Mutating a minibinder against the thioesterase THEM4

The surface this binder covered was a patch of helices, neighbouring loops and a little strand, where nonpolar side chains lay among charged ones. It belonged to acyl-coenzyme A thioesterase THEM4 from Verrucomicrobiota, possibly a single domain of that protein. Every structure and binding effect here was computed, and none was measured at the bench.

The target: MDPLPNTKNCFACGLSNPGGLQLKMETDGRVVRALFIPRREHAGFSHAVHGGITTTALDEVMAWAIIATTRRPAYSAEFTVRFTRPILLGERTVVTGEVTSNRRNRLFETRGEVRNERGEICASATGKYLALDPGTALTALEDFPPEARDYFTGSSAM

The 84-residue starting binder: QNYKEYEVIDFAASARLVIENGKKKFRAGMLIEARKKNGEETSFAFFFDSVKDLKKIWKEFNTNKKLQKKFDKKIKKLEKLEKQ

Structure prediction before any mutation:
């Protein structure tokens, strides 16, 4: 799997945001995945991660599945998460996402999962995403550092 | 990258003056939604320090009269900002 670029400030993938998740994502061109290890500041109940933090990790990876396949930034319009197992602070999990429907490069459906080291599902999600209009998308992409922007020019580094 | 394979179906361009290291600098960007003859659509995003470079990239795509007119109007606004 190949690494995906990170932004500076995003709560989920921004590497310069000390309060965020700092997810590092990778893709095979269809599936996006990230290692998700919740920290103490991500706590909910009883040393487990807050469900909203898990939701954020899922949303990020699922949205990046759209970018990895279409280069289109999109926003979540509808998002459903089922929580089936608690995730403990410090536990190593993997978040995955993929596009399940692409309607005219404008309306996307995705699914995602969080799995522990035993391969058990801790959370699963589905989402509907709408492509950002060109102006909004352009503004959103300005948070990437210059060296990461080649990803969006259609230039392969390889 | 072969942008001549693509027709522009929509775009945005914008610019601003920013302060970097105490100096005023011009920053511009352009996003192009594009389609190949086979119907495949994709997006490209580009960032520039000049309107001149933005115009060079635009010329590498196939366009149409309506979008070219929209582009020309936008470019006049960006050139005015660049001169400030």
């Amino acid at each position: 799997m190949d690494p995906l670029p990170n932004t500076k400030n995003c709560f989920a993938c921004g590497l310069s945001n000390p309060g965020g998740l700092q997810l590092k994502m990778e893709t095979d061109g269809r599936v996006v995945r990230a290692l998700f290890i919740p920290r103490r500041e991500h706590a909910g109940f009883s040393h487990a991660v807050h469900g909203g933090i898990t939701t954020t990790a899922l949303d990020e990876v699922m949205a990046w599945a759209i970018i990895a396949t279409t280069r289109r930034p999109a926003y979540s319009a509808e998002f459903t998460v089922r929580f089936t197992r608690p995730i403990l602070l410090g536990e190593r999990t993997v978040v995955t996402g993929e596009v399940t429907s692409n309607r005219r490069n404008r309306l996307f459906e995705t699914r995602g999962e969080v799995r522990n080291e035993r391969g058990e599902i801790c959370a699963s999600a589905t989402g509907k995403y709408l492509a950002l209009d060109p102006g909004t998308a352009l503004t959103a992409l300005e948070d990437f550092p210059p060296e990461a922007r080649d990803y969006f020019t259609g230039s392969s580094a390889m | 990258q072969n942008y001549k394979e693509y027709e522009v179906i929509d775009f945005a361009a914008s610019a601003r003056l920013v302060i970097e290291n105490g100096k005023k600098k011009f920053r511009a960007g352009m996003l192009i939604e594009a389609r190949k003859k086979n119907g495949e659509e994709t997006s490209f995003a580009f960032f520039f320090d000049s309107v001149k470079d933005l115009k060079k990239i635009w010329k590498e795509f196939n366009t149409n009269k309506k979008l070219q007119k929209k582009f020309d109007k936008k470019i006049k606004k960006l050139e005015k900002l660049e001169k400030q």

The binder presented three strands. On the first, D10 and A12 touched the target's P134, and R16 formed a salt bridge with its E142. On the second, L31 lay against the target's P134, A137 and L138. The third ran from E41 to F47. Each round mutated the binder and compared it with the best design so far, the incumbent.

Round one, R16Y with M30D, was predicted to impair binding severely. No reliable pose emerged. Tyrosine could not keep R16's salt bridge to the target's E142, and aspartate put a charge where M30 had grazed the target's nonpolar L138. Either could have been costly.

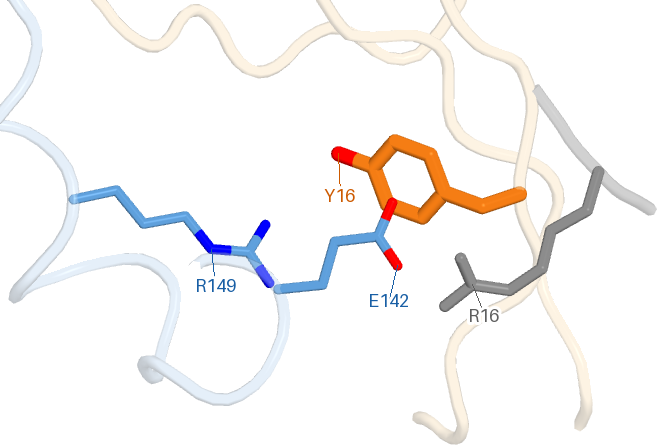
R16Y laid onto the earlier pose near the target's E142 and R149, with the old side chain gray, the new orange and target residues blue. Throughout, dashed lines are the polar contacts of just the one model drawn; the description keeps to bonds found in a majority of the models.

In round two, E41S and A45M were predicted to impair binding badly, leaving the pose uncertain. Serine gave up the charge that had paired E41 with the target's R106. A45 had shared a backbone hydrogen bond with the target's F152, and methionine may have been too bulky for so close an approach.

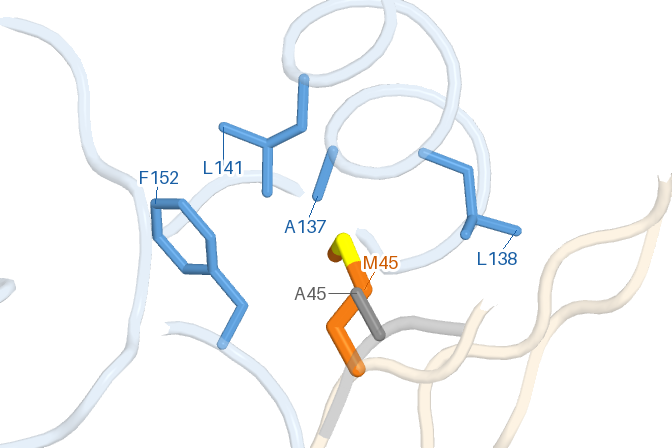
A45M with the target's A137, L138, L141 and F152.

Round three paired Y3A with A12V, and binding was predicted to be greatly impaired. The binder could not be placed with confidence. Alanine removed the loop tyrosine that had hydrogen-bonded to the backbone of the target's T153, while branched valine may have crowded the target's P134.

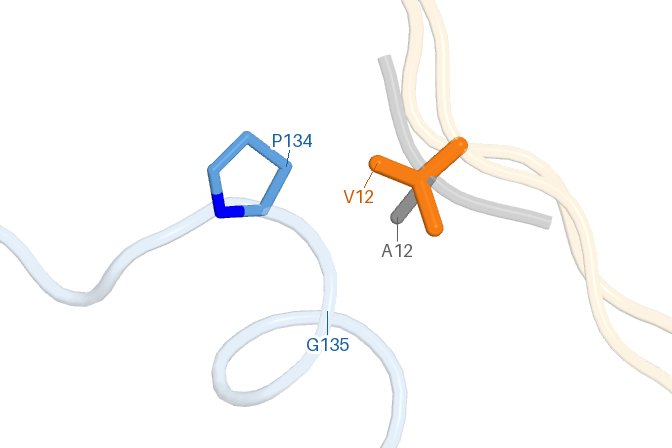
A12V with the target's P134 and G135.

F11L and R16Y, in round four, were predicted to impair binding heavily, again without a dependable pose. F11 had only brushed the target's P134. Two setbacks now shared R16Y, which suggested that the salt bridge to the target's E142 mattered, though the mutation was never tested alone.

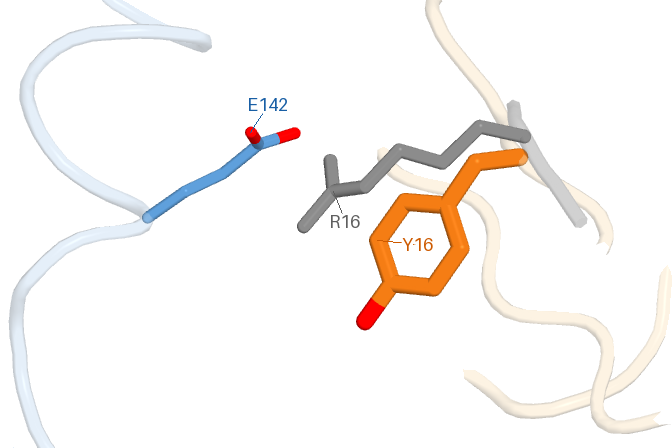
R16Y laid onto the earlier pose beside the target's E142.

Round five brought K4S and E33M, which were predicted to improve binding and made the new incumbent. Position 4 had no lasting target contact either way. On the second strand, methionine kept E33's packing against the target's R72 and P134 but surrendered its salt bridges to R72 and R106. Binder E41 also lost its bridge to R106, and S43 its packing on R72. Perhaps a nonpolar chain suited the proline ring and the arginine's hydrocarbon stem better than a partly buried charge did.

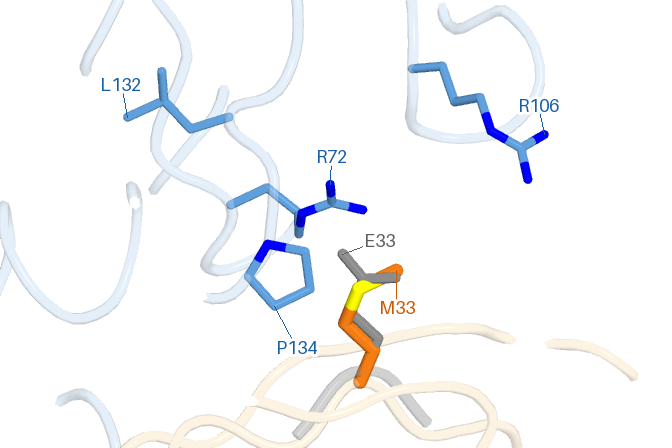
E33M with the target's R72, R106, L132 and P134.

In round six, R27M and K83A were predicted to leave binding essentially unchanged. Neither the strand position nor the helix position held a steady target contact, before or after. Binder E41 regained its bridge to the target's R106, but the incumbent stayed.

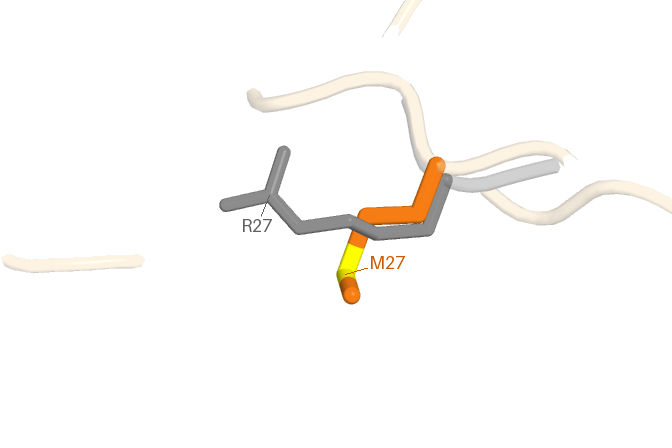
R27M, with no target residue near enough to draw.

For round seven, F44K with F47N, the prediction was sharply impaired binding. Both rings had faced the target from the third strand, F44 against T153 and G154, and F47 against L138, L141, E142 and R149. Polar replacements presumably covered those surfaces poorly, and no convincing pose remained.

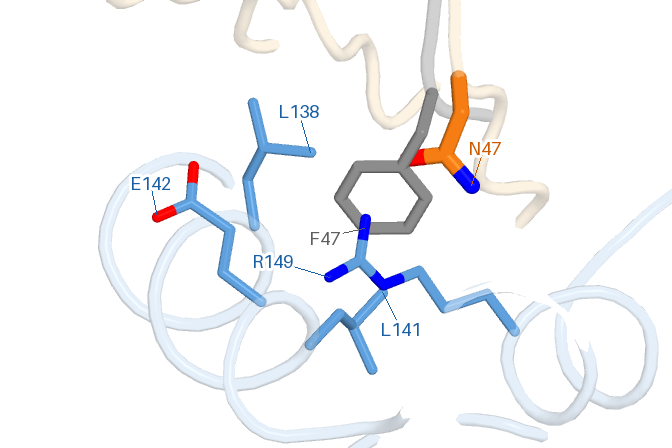
F47N with the target's L138, L141, E142 and R149.

Q1S and F44Y, in round eight, were predicted to impair binding. Serine lost the contact that the binder's first residue had made with the target's G154. Tyrosine still lay on the target's T153 and G154, so the cost could have come from that lost contact or from the added hydroxyl.

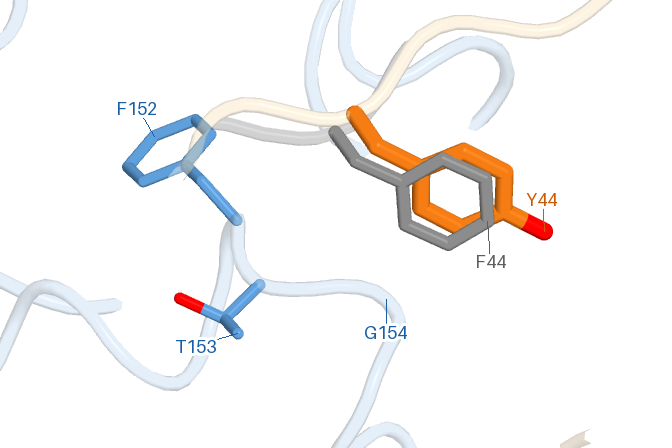
F44Y with the target's F152, T153 and G154.

Round nine combined E41Q and A45M, and they were predicted to impair binding greatly. The binder took a different pose. Position 41 went from skimming the target's N105 to lying against R104, while M45 met the target's R72 and P134 in place of the backbone bond to F152. As in round two, methionine may not have fitted the original seat.

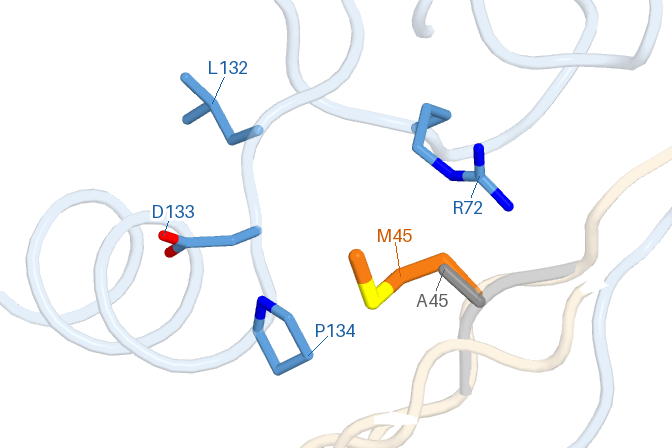
A45M with the target's R72, L132, D133 and P134, the old binder laid onto the new pose.

In round ten, M33E with T63V was predicted to impair binding severely. Glutamate recovered its salt bridge to the target's R106 and still touched P134, but no longer packed against R72. Binder Y3 also lost its bond to the target's T153. Position 63, in a loop, had no steady target contact, so this reversal supported methionine at 33 without isolating it.

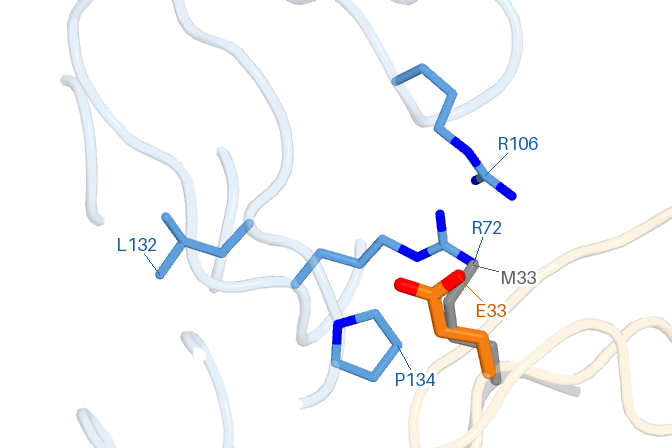
M33E with the target's R72, R106, L132 and P134.

Round eleven tried F11W and L17H on the first strand, and binding was predicted to improve. Both passed into the incumbent. Tryptophan only grazed the target's P134, as phenylalanine had, and position 17 stayed out of steady contact. The contacts did not explain the gain.

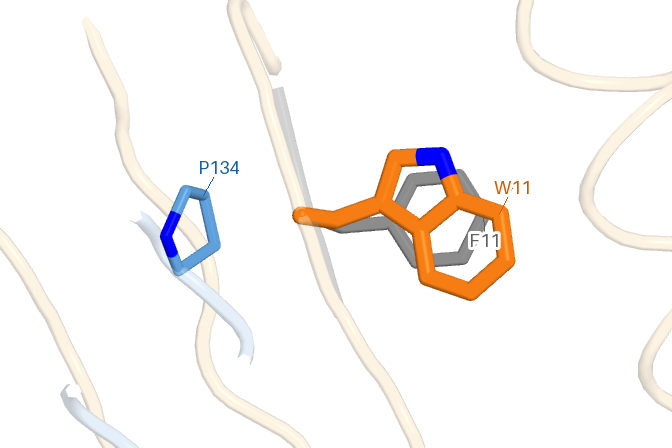
F11W beside the target's P134.

With S14A and A45G, round twelve was predicted to impair binding. Position 14 lost a faint contact with the target's E142 and kept one with L138. Glycine preserved the backbone bond to the target's F152, but its flexibility may have loosened the strand.

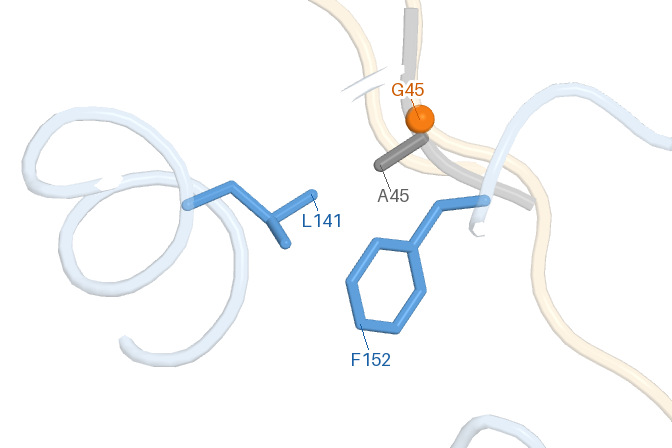
A45G with the target's L141 and F152.

Round thirteen's M30S and S43Q were predicted to impair binding badly. Position 30 still just reached the target's L138. Binder S43 had by then rested against the target's R71 and R72; glutamine kept R72 and hydrogen-bonded to R71's backbone. Although A45 gained packing on the target's F152, Y3 and F44 lost their hold on T153, and F47 on E142. The longer side chain may have nudged the whole strand.

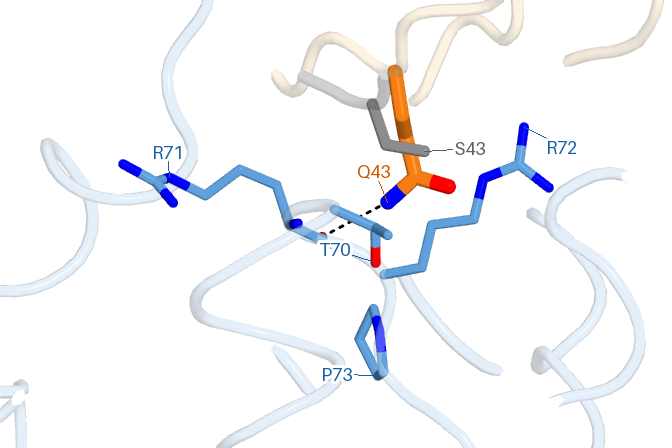
S43Q with the target's T70, R71, R72 and P73.

A large impairment of binding was predicted for D10E with E41I in round fourteen. Isoleucine kept a backbone bond to the target's N105 and packed there, but lost the salt bridge to R106 that E41 made in this incumbent. E10 took up a bridge to R106 instead, while both it and M33 left the target's P134. Uncovering that proline plausibly outweighed the new charge pair.

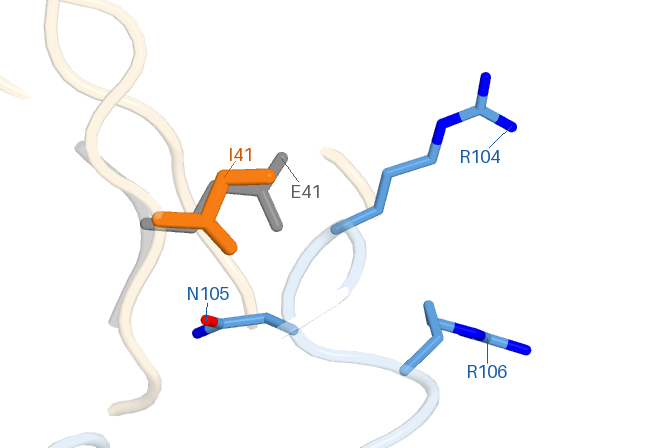
E41I with the target's R104, N105 and R106.

Round fifteen, G29I with F47V, was predicted to impair binding heavily. No trustworthy pose was found. Isoleucine added bulk where glycine had barely reached the target's L138, and valine was probably too short to replace the ring spanning the target's L138, L141, E142 and R149.

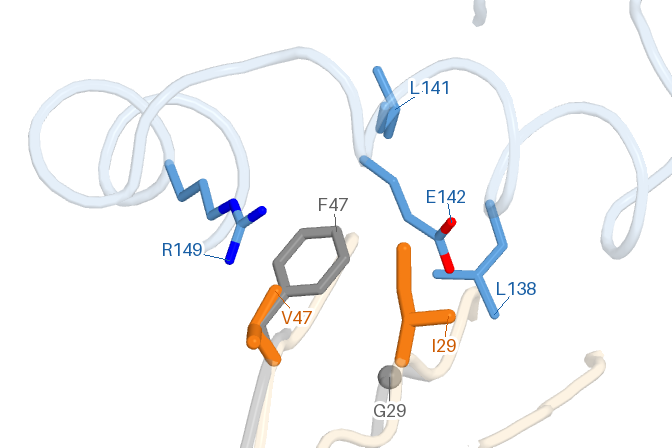
F47V and G29I laid onto the earlier pose, with the target's L138, L141, E142 and R149.

In round sixteen, G29M and F47Y were predicted to impair binding severely, with the pose unresolved. Tyrosine kept the ring but added a hydroxyl near the target's leucines. Position 29 had grown here too, so crowding there could explain both this result and the previous one.

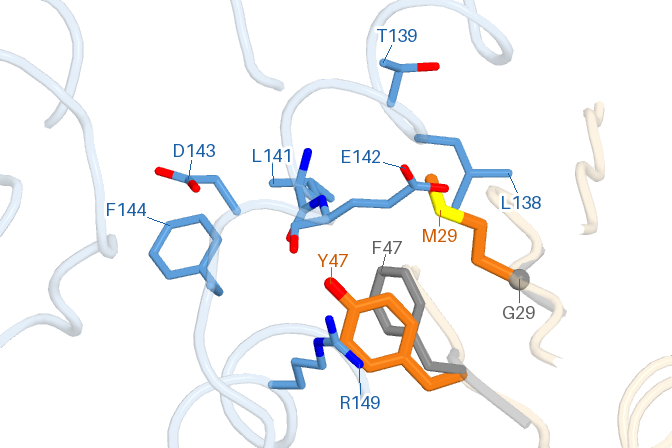
F47Y and G29M laid onto the earlier pose, with target residues including L138, L141, E142 and R149.

Round seventeen introduced F26L and R27F on the second strand, and they were predicted to improve binding, giving a new incumbent. Position 26 stayed out of steady contact. Unlike arginine, or methionine in round six, F27 packed against the target's E142 and R149, and binder S43 gained a hydrogen bond to the target's R72. The ring likely widened the patch covered by F47, though F26L may have contributed.

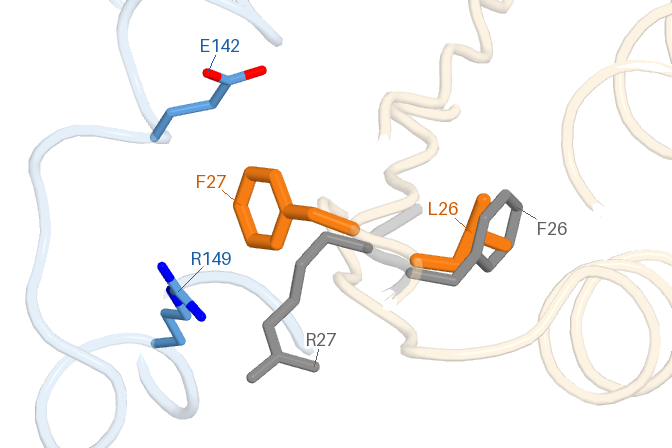
R27F and F26L with the target's E142 and R149.

That design was the best overall. It carried K4S, E33M, F11W, L17H, F26L and R27F, had a confidently modelled interface, and was predicted to bind far better than the start.

Its sequence: QNYSEYEVIDWAASARHVIENGKKKLFAGMLIMARKKNGEETSFAFFFDSVKDLKKIWKEFNTNKKLQKKFDKKIKKLEKLEKQ

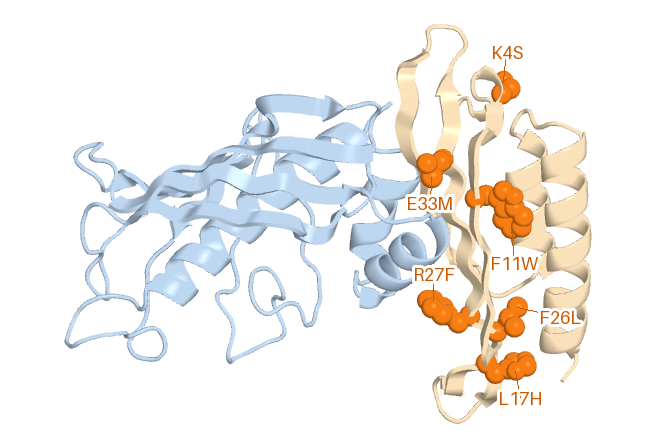
The whole final complex, with the target pale blue, the binder pale orange and side chains that differ from the start as orange spheres.

So what did this target want? Mutations always came in pairs, so the lessons were inferences. The predictions favored nonpolar cover: binder F47 over the target's L138 and L141, F27 joining it on E142 and R149, and L31 and M33 over R72 and P134, with short D10 and A12 also against that proline. They favored binder F44, F46 and Y3 around the target's T153, and Q1 beside G154.

They also favored a close-fitting third strand, with small S43 and A45 bonded backbone to backbone with the target's T70 and F152, and they kept binder R16 paired with the target's E142 and E41 with R106. The changes to avoid, as modelled, were extra bulk at binder positions 12, 29, 43 or 45, glycine at 45, polar residues at 30, replacing F44, F47, Y3 or R16, and trading packing around the target's R72 and P134 for a salt bridge.